# Mutating a minibinder against a Vallitalea PqqD family chaperone

The target is a PqqD family peptide modification chaperone from Vallitalea, or possibly one domain of it.

Target sequence: MDKNLVPEVKTINWKGEGDYAVVNNNFEKLLLNKSVKLVLELINGINTIDDINNILINEYKDTDEPHYIEEIVEESIQLLIDNNIINMKEDEIDGWLQYE

Starting binder: SRPPSPEELEAAELRRQLREAKVRRTVFPDDGPASDAEIRRVIRENEEEIRELDERYREVLARLRALEAQ

Co-folded model of the target and the binder:
């Protein structure tokens, strides 16, 4: 996953449930676990994946290794893409070609 | 470099399981109060799962430190 990519939320209908997030999607609700919610909170259309990594690495530097944080972020981003919650801001030409 | 010890392998597997438990989604039908109660139940179960894995992980790390001190 290219860490210079900038994710952005496609759907704004999510809300917190304690440390978890609930997303309404058509006929179902998705419960997103704590680490996914932490990543989702940092997706603002400005932060790169590397920015999100660095924010969380710094926040959890006393409890978790940087490589572990990066794995969580990558897996959380992929989960959010797979569930149509986010996409990547790309050059419009590149995004159009991938769509096809 | 030497191959990882059984304790190192166990720690790596517990870290993997913790990651999977923390990076998870669960799907519920959108049927109001019934799904809300089920969501709260799943949250409690997930928190217990994470707590148990974290405790086991900390125990394995303690064993690794003890073996290193020998």
């Amino acid at each position: 996953m290219d860490k210079n990519l900038v994710p952005e939320v496609k759907t704004i209908n999510w809300k917190g449930e304690g440390d978890y997030a609930v997303v309404n999607n058509n006929f179902e609700k998705l419960l997103l676990n704590k680490s996914v919610k932490l990543v989702l909170e940092l997706i603002n259309g400005i932060n790169t994946i590397d920015d999100i990594n660095n924010i969380l690495i710094n926040e959890y530097k006393d409890t978790d290794e940087p490589h572990y944080i990066e794995e969580i972020v990558e897996e959380s981003i992929q989960l959010l893409i797979d569930n149509n919650i986010i996409n990547m801001k790309e050059d419009e030409i590149d995004g159009w070609l991938q769509y096809e | 470099s030497r191959p990882p010890s059984p304790e190192e392998l166990e720690a790596a597997e517990l870290r993997r399981q913790l990651r999977e438990a923390k990076v998870r989604r669960t799907v519920f039908p959108d049927d109001g109060p019934a799904s809300d109660a089920e969501i709260r139940r799943v949250i409690r179960e997930n928190e217990e799962e994470i707590r148990e894995l974290d405790e086991r992980y900390r125990e394995v790390l303690a064993r690794l430190r003890a073996l290193e001190a020998q």

All structures and effects on binding described here are computed predictions, not measurements.

## R25M

Q: What happens when R25, in the binder's strand, becomes methionine?

A: The variant is more likely to bind, by the model. Arginine lies against target L79 and N83 and hydrogen-bonds to N83. Methionine gives up that bond but still touches both residues, and it also reaches target L30 and L32. A flexible, nonpolar side chain probably suits this leucine-rich patch better than a charged one. The variant becomes the template, the best design so far, on which the next mutation is made.

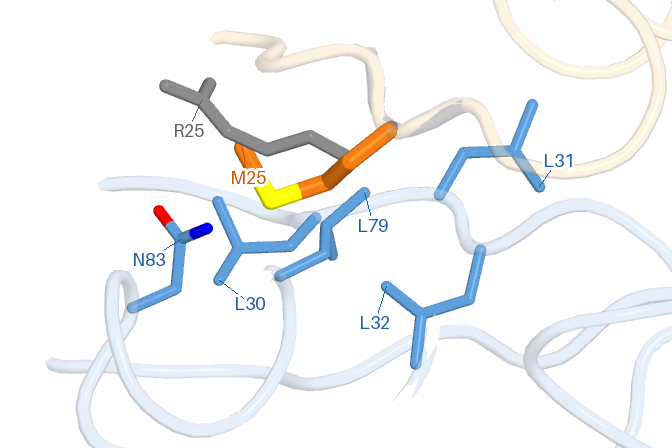
R25M beside target L30, L31, L32, L79 and N83, with the old side chain in gray, the new one in orange and target residues in blue. Dashes in these pictures mark polar contacts in a single prediction; the description keeps to bonds found in a majority of the models.

## P33E

Q: How does glutamate compare with P33 in the binder's second helix?

A: The model finds the variant about as likely to bind as the template. Neither residue makes a lasting contact with the target, so the new charge appears to have nothing to act on. Proline stays.

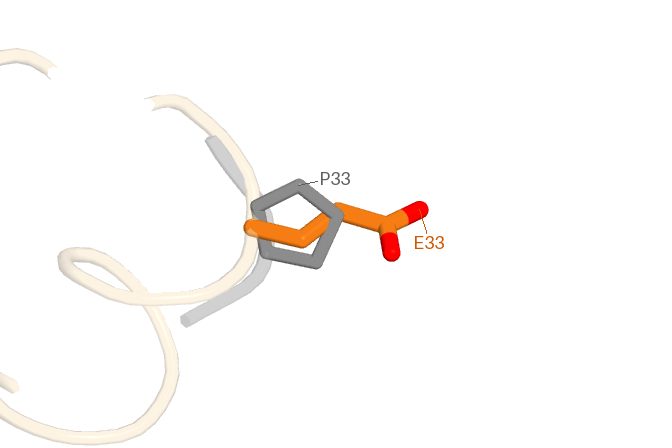
P33E, with no target residue near enough to be drawn.

## R19E

Q: What does reversing the charge of R19, in the binder's first helix, do?

A: The predicted chance of binding hardly moves. Arginine forms salt bridges with target E71 and E75 and rests against I72 and E75. Glutamate touches target E71 and I72, but brings its negative charge close to E71 and E75. Like charges should repel, so the contacts do not explain the tie, which suggests that these salt bridges are dispensable. The template keeps R19.

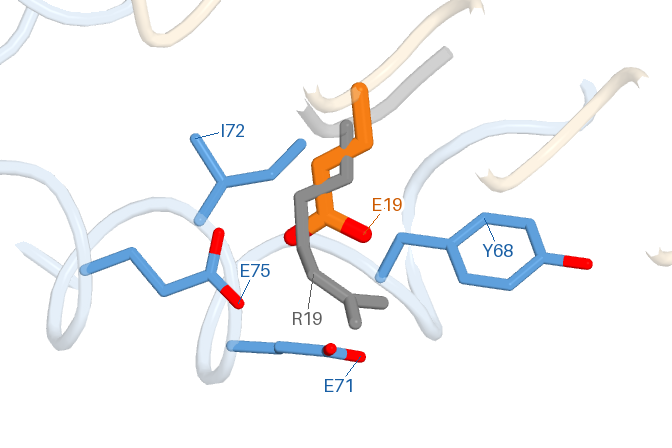
R19E beside target Y68, E71, I72 and E75.

## E47R

Q: What follows when E47, in the binder's second helix, becomes arginine?

A: By the model, binding becomes more likely. Glutamate touches target Y20 and hydrogen-bonds to it. Arginine stays against Y20 and, in place of that bond, forms a salt bridge with target D19. Elsewhere, binder N46 gains a hydrogen bond to target Y20, and binder R19 meets target Y68. The benefit may come from the new charge pair, or simply from removing an acid near D19. E47R joins R25M in the template.

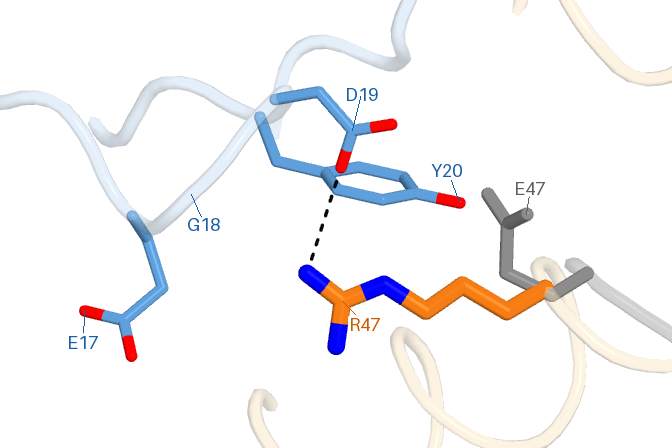
E47R beside target E17, G18, D19 and Y20.

## V23T

Q: What is the effect of threonine in place of V23, in the loop before the binder's strand?

A: The variant is no more or less likely to bind, by the model. Valine sits against target I72 and E75, whereas threonine touches target V36. Contacts with target N33 also rearrange: binder R24 stops resting against it but gains a hydrogen bond involving the backbone, and binder N46 loses its hydrogen bond. Threonine has nearly the size and branched shape of valine, which may be why it is tolerated. V23 remains.

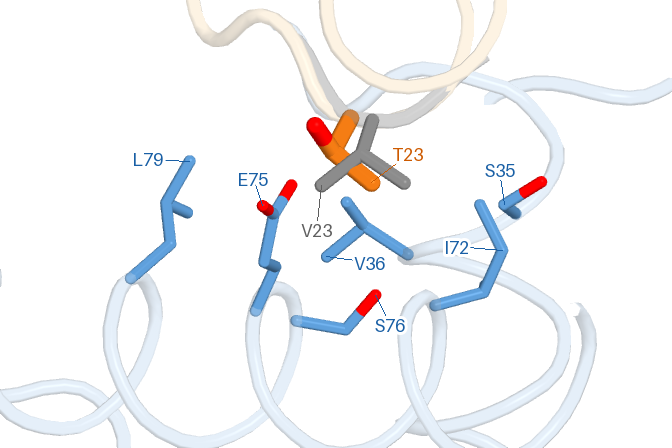
V23T beside target S35, V36, I72, E75, S76 and L79.

## K22L

Q: How does leucine fare in place of K22, at the end of the binder's first helix?

A: The model rates this variant less likely to bind. Both residues make the same backbone-to-backbone hydrogen bond with target S35, so the contacts offer no explanation. One possibility is that branched leucine fits the space less easily than slender, flexible lysine. The mutation is dropped.

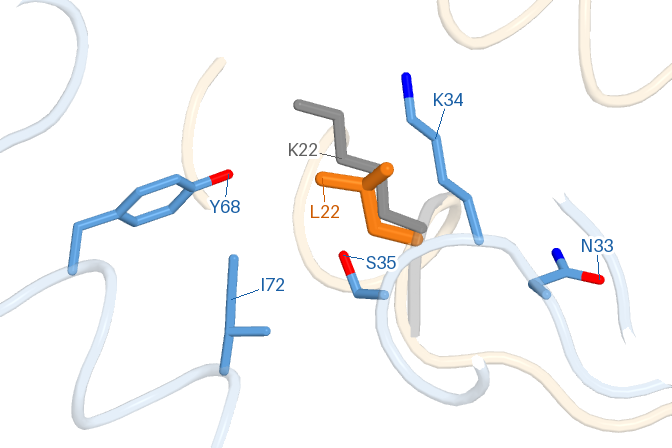
K22L beside target N33, K34, S35, Y68 and I72.

## R24V

Q: What happens if R24, just before the binder's strand, becomes valine?

A: Binding is far less likely, by the model. Like arginine, valine lies against target N33 and pairs with its backbone. The losses are elsewhere: binder R19 leaves target I72, binder K22 loses its backbone bond to target S35, and binder D36 loses its salt bridge with target K29. Arginine may help hold the loop in a shape that seats the rest of the binder. It stays in the template.

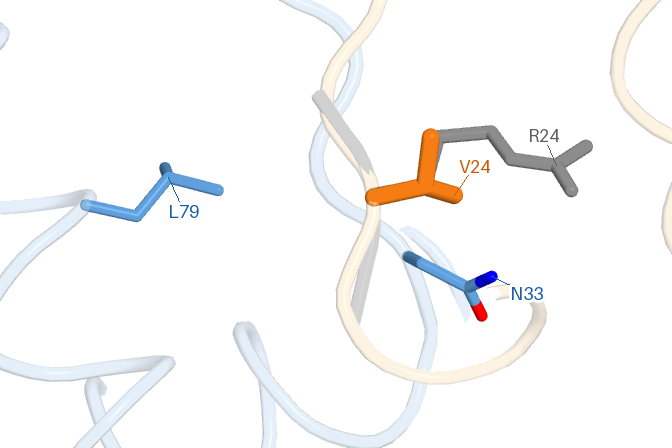
R24V beside target N33 and L79.

## R24F

Q: And what does phenylalanine do at binder position 24?

A: This variant, too, is much less likely to bind in the model, and the binder shifts on the target. Phenylalanine touches target Y20, L31 and N33, and its backbone pairs with L31 instead of N33. Binder R19 comes away from target Y68 and I72, and binder K22 loses its bond to target S35. With both a small and a large hydrophobic residue faring badly, the position seems to prefer arginine's long, polar side chain. R24 is retained.

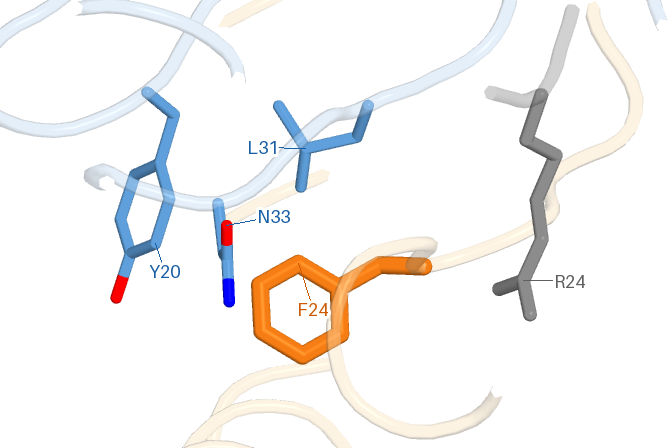
R24F beside target Y20, L31 and N33, with the template superimposed on the variant's pose.

## K22G

Q: What comes of replacing binder K22 with glycine?

A: The result is a variant that is more likely to bind, by the model. Glycine keeps the backbone bond to target S35, while binder N46 loses its hydrogen bond to target N33. No new contact accounts for the gain. Together with K22L, it suggests that room is tight here, or that glycine's backbone freedom eases the turn out of the helix. The template now carries R25M, E47R and K22G.

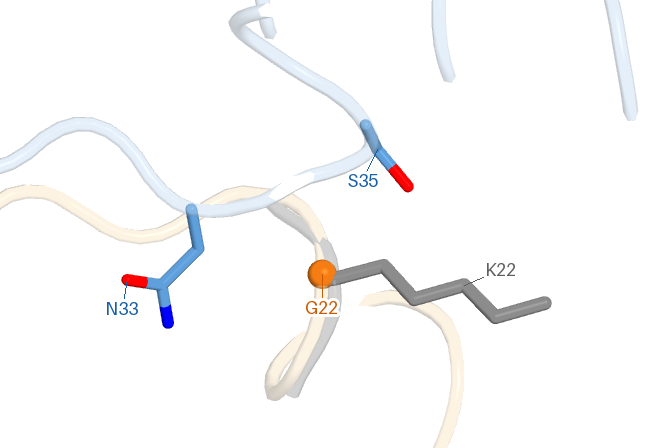
K22G beside target N33 and S35.

## R15H

Q: How does histidine compare with R15 in the binder's first helix?

A: The likelihood of binding is essentially unchanged in the model. Arginine forms a salt bridge with target D64 and leans on Y68. Histidine loses the bridge but stays against Y68, adding a hydrogen bond to it that involves the backbone. Binder R19 also settles against target E71. These gains may offset the loss, or the bridge may matter little. R15 is kept.

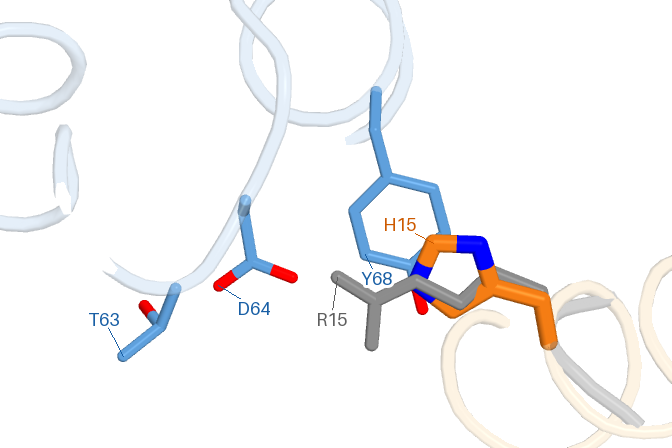
R15H beside target T63, D64 and Y68.

## F28R

Q: What happens when F28, in the binder's strand, becomes arginine?

A: The variant is far less likely to bind, by the model, which cannot place it reliably on the target. In the template, phenylalanine pairs with the backbone of target K29 and covers L31. Arginine would put a positive charge by that leucine and near the lysine, plausibly unsettling the strand pairing, though this is uncertain without a dependable structure. F28 stays.

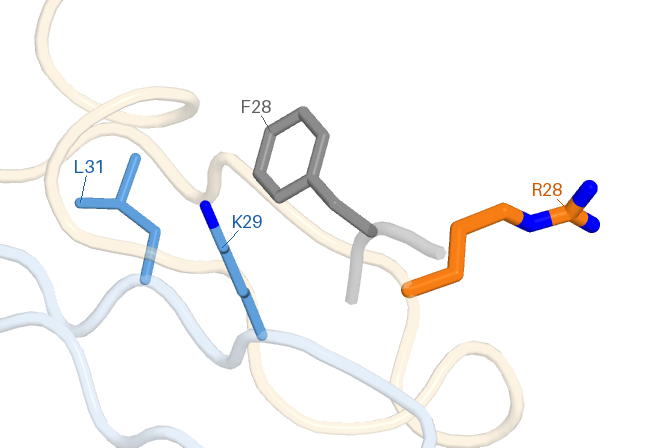
F28R beside target K29 and L31, with the variant superimposed on the template's pose.

## G22Y

Q: What does tyrosine do in place of binder G22?

A: It makes binding much less likely, by the model. Tyrosine keeps the backbone bond to target S35 and adds contact with K34 and S35. However, binder R15 loses its salt bridge with target D64, and binder R19 its backbone hydrogen bond with target Y68. The ring probably nudges the first helix out of place, in keeping with a cramped site where glycine does best and leucine and tyrosine do worst. The template keeps G22.

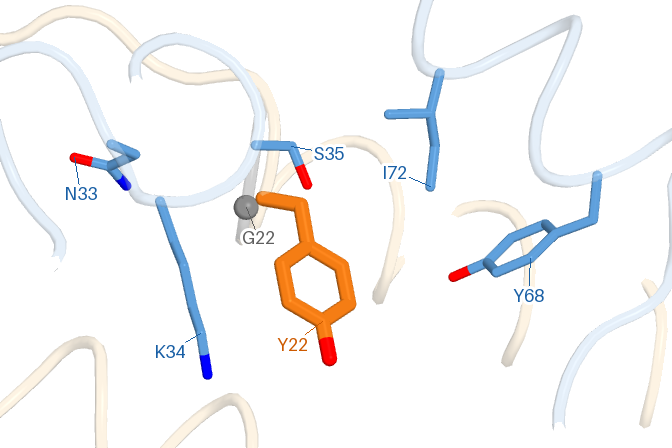
G22Y beside target N33, K34, S35, Y68 and I72.

## R19V

Q: How does valine fare at binder position 19?

A: The modelled chance of binding falls. Arginine lies along target Y68 and I72, with a backbone hydrogen bond to Y68 and salt bridges to E71 and E75. Valine touches only target Y68 and E71. Since glutamate is tolerated here on an earlier template, lost charge is an unlikely full explanation. Arginine and glutamate both reach I72 and suit a helix, whereas short, branched valine does neither well. R19 remains.

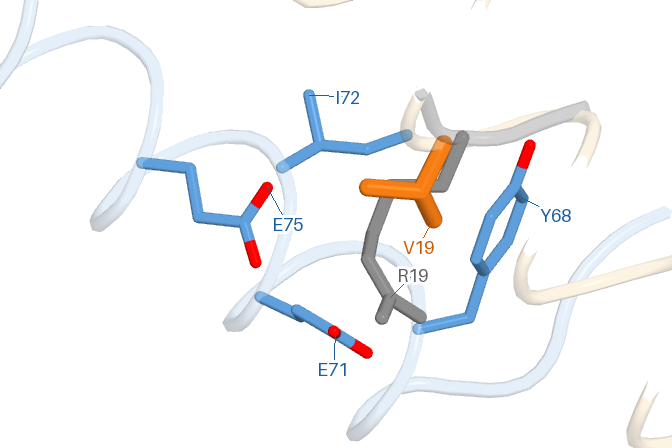
R19V beside target Y68, E71, I72 and E75.

## V23L

Q: What is the effect of changing binder V23 to leucine?

A: By the model, the variant is far less likely to bind, and it sits differently on the target. Valine nestles among target V36, I72 and E75, but leucine only grazes target L31. Binder G22 and R24 lose their backbone bonds to target S35 and N33, and binder R15 its salt bridge with target D64. Given that threonine is tolerated, the site appears to select for size and shape more than hydrophobicity. Valine stays.

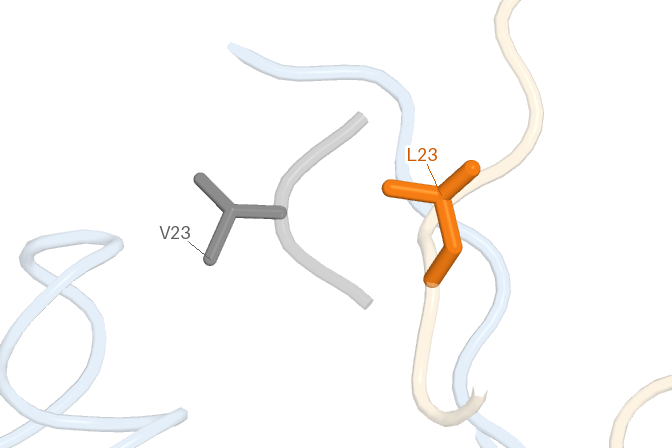
V23L, with the template superimposed on the variant's pose and no target residue near enough to be drawn.

## D36P

Q: What follows when D36, in the binder's second helix, becomes proline?

A: Predicted binding becomes far less likely, and no reliable arrangement of the complex emerges. Aspartate forms a salt bridge with target K29. Proline removes that charge and, lacking a backbone amide hydrogen, may also distort the helix. This variant cannot separate the two effects, and it is discarded.

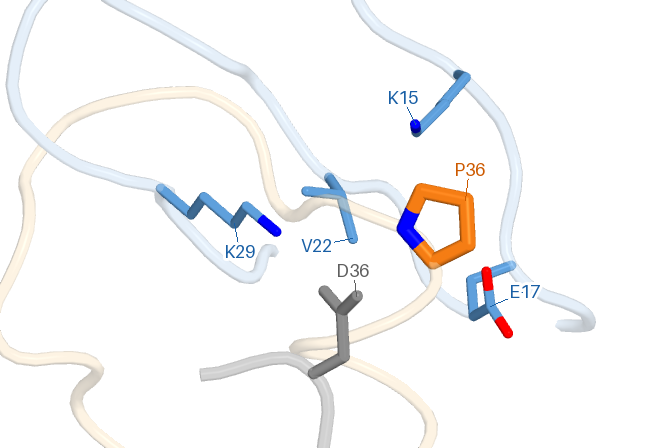
D36P beside target K15, E17, V22 and K29, with the variant superimposed on the template's pose.

## R47I

Q: How does isoleucine compare with binder R47?

A: The two designs are about equally likely to bind, by the model. Both side chains rest against target Y20, and in this template arginine no longer shows its salt bridge with target D19. The tie suggests that E47R helps more by removing a negative charge than by adding a positive one. The template keeps R47.

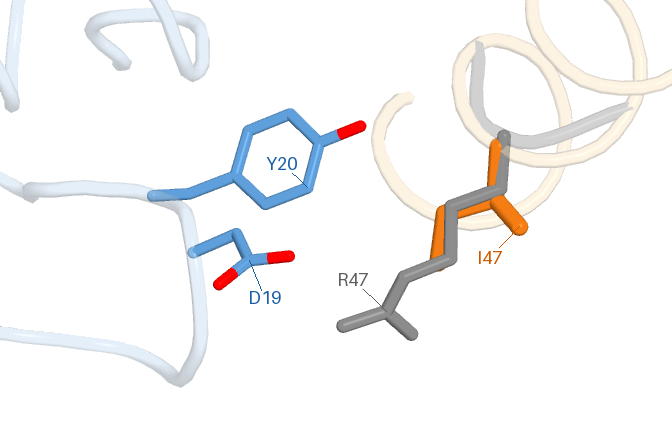
R47I beside target D19 and Y20.

## The final design

The best design carries K22G, R25M and E47R. By the model it is far more likely to bind than the starting binder, and its interface is predicted with confidence.

Final binder: SRPPSPEELEAAELRRQLREAGVRMTVFPDDGPASDAEIRRVIRENREEIRELDERYREVLARLRALEAQ

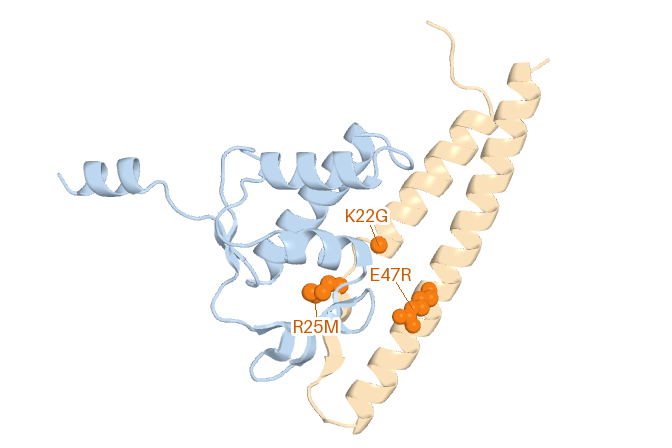
The final complex, with the target in pale blue, the binder in pale orange and the side chains that differ from the start as orange spheres.

## What this target wants from a binder

The predictions favor a binder that pairs backbone to backbone with the target: binder G22 with S35, R24 with N33, T26 with L31, and F28 with K29. Along this stretch they favor glycine at 22, a compact branched residue such as valine or threonine at 23, and arginine at 24. They also favor methionine at 25, against target L30, L32 and L79, and phenylalanine at 28, over target L31.

In the binder's first helix, the model prefers a longer, helix-friendly side chain at 19 that reaches target I72, and accepts arginine or histidine at 15, against target Y68. In the second helix, it favors keeping D36 opposite target K29, and a non-acidic residue at 47, against target Y20. Binder I39, V42 and I43 also cover target L31, though they are untested.

The predictions argue against bulk at binder position 22, leucine at 23, hydrophobic replacements at 24, valine at 19, arginine at 28 and proline at 36.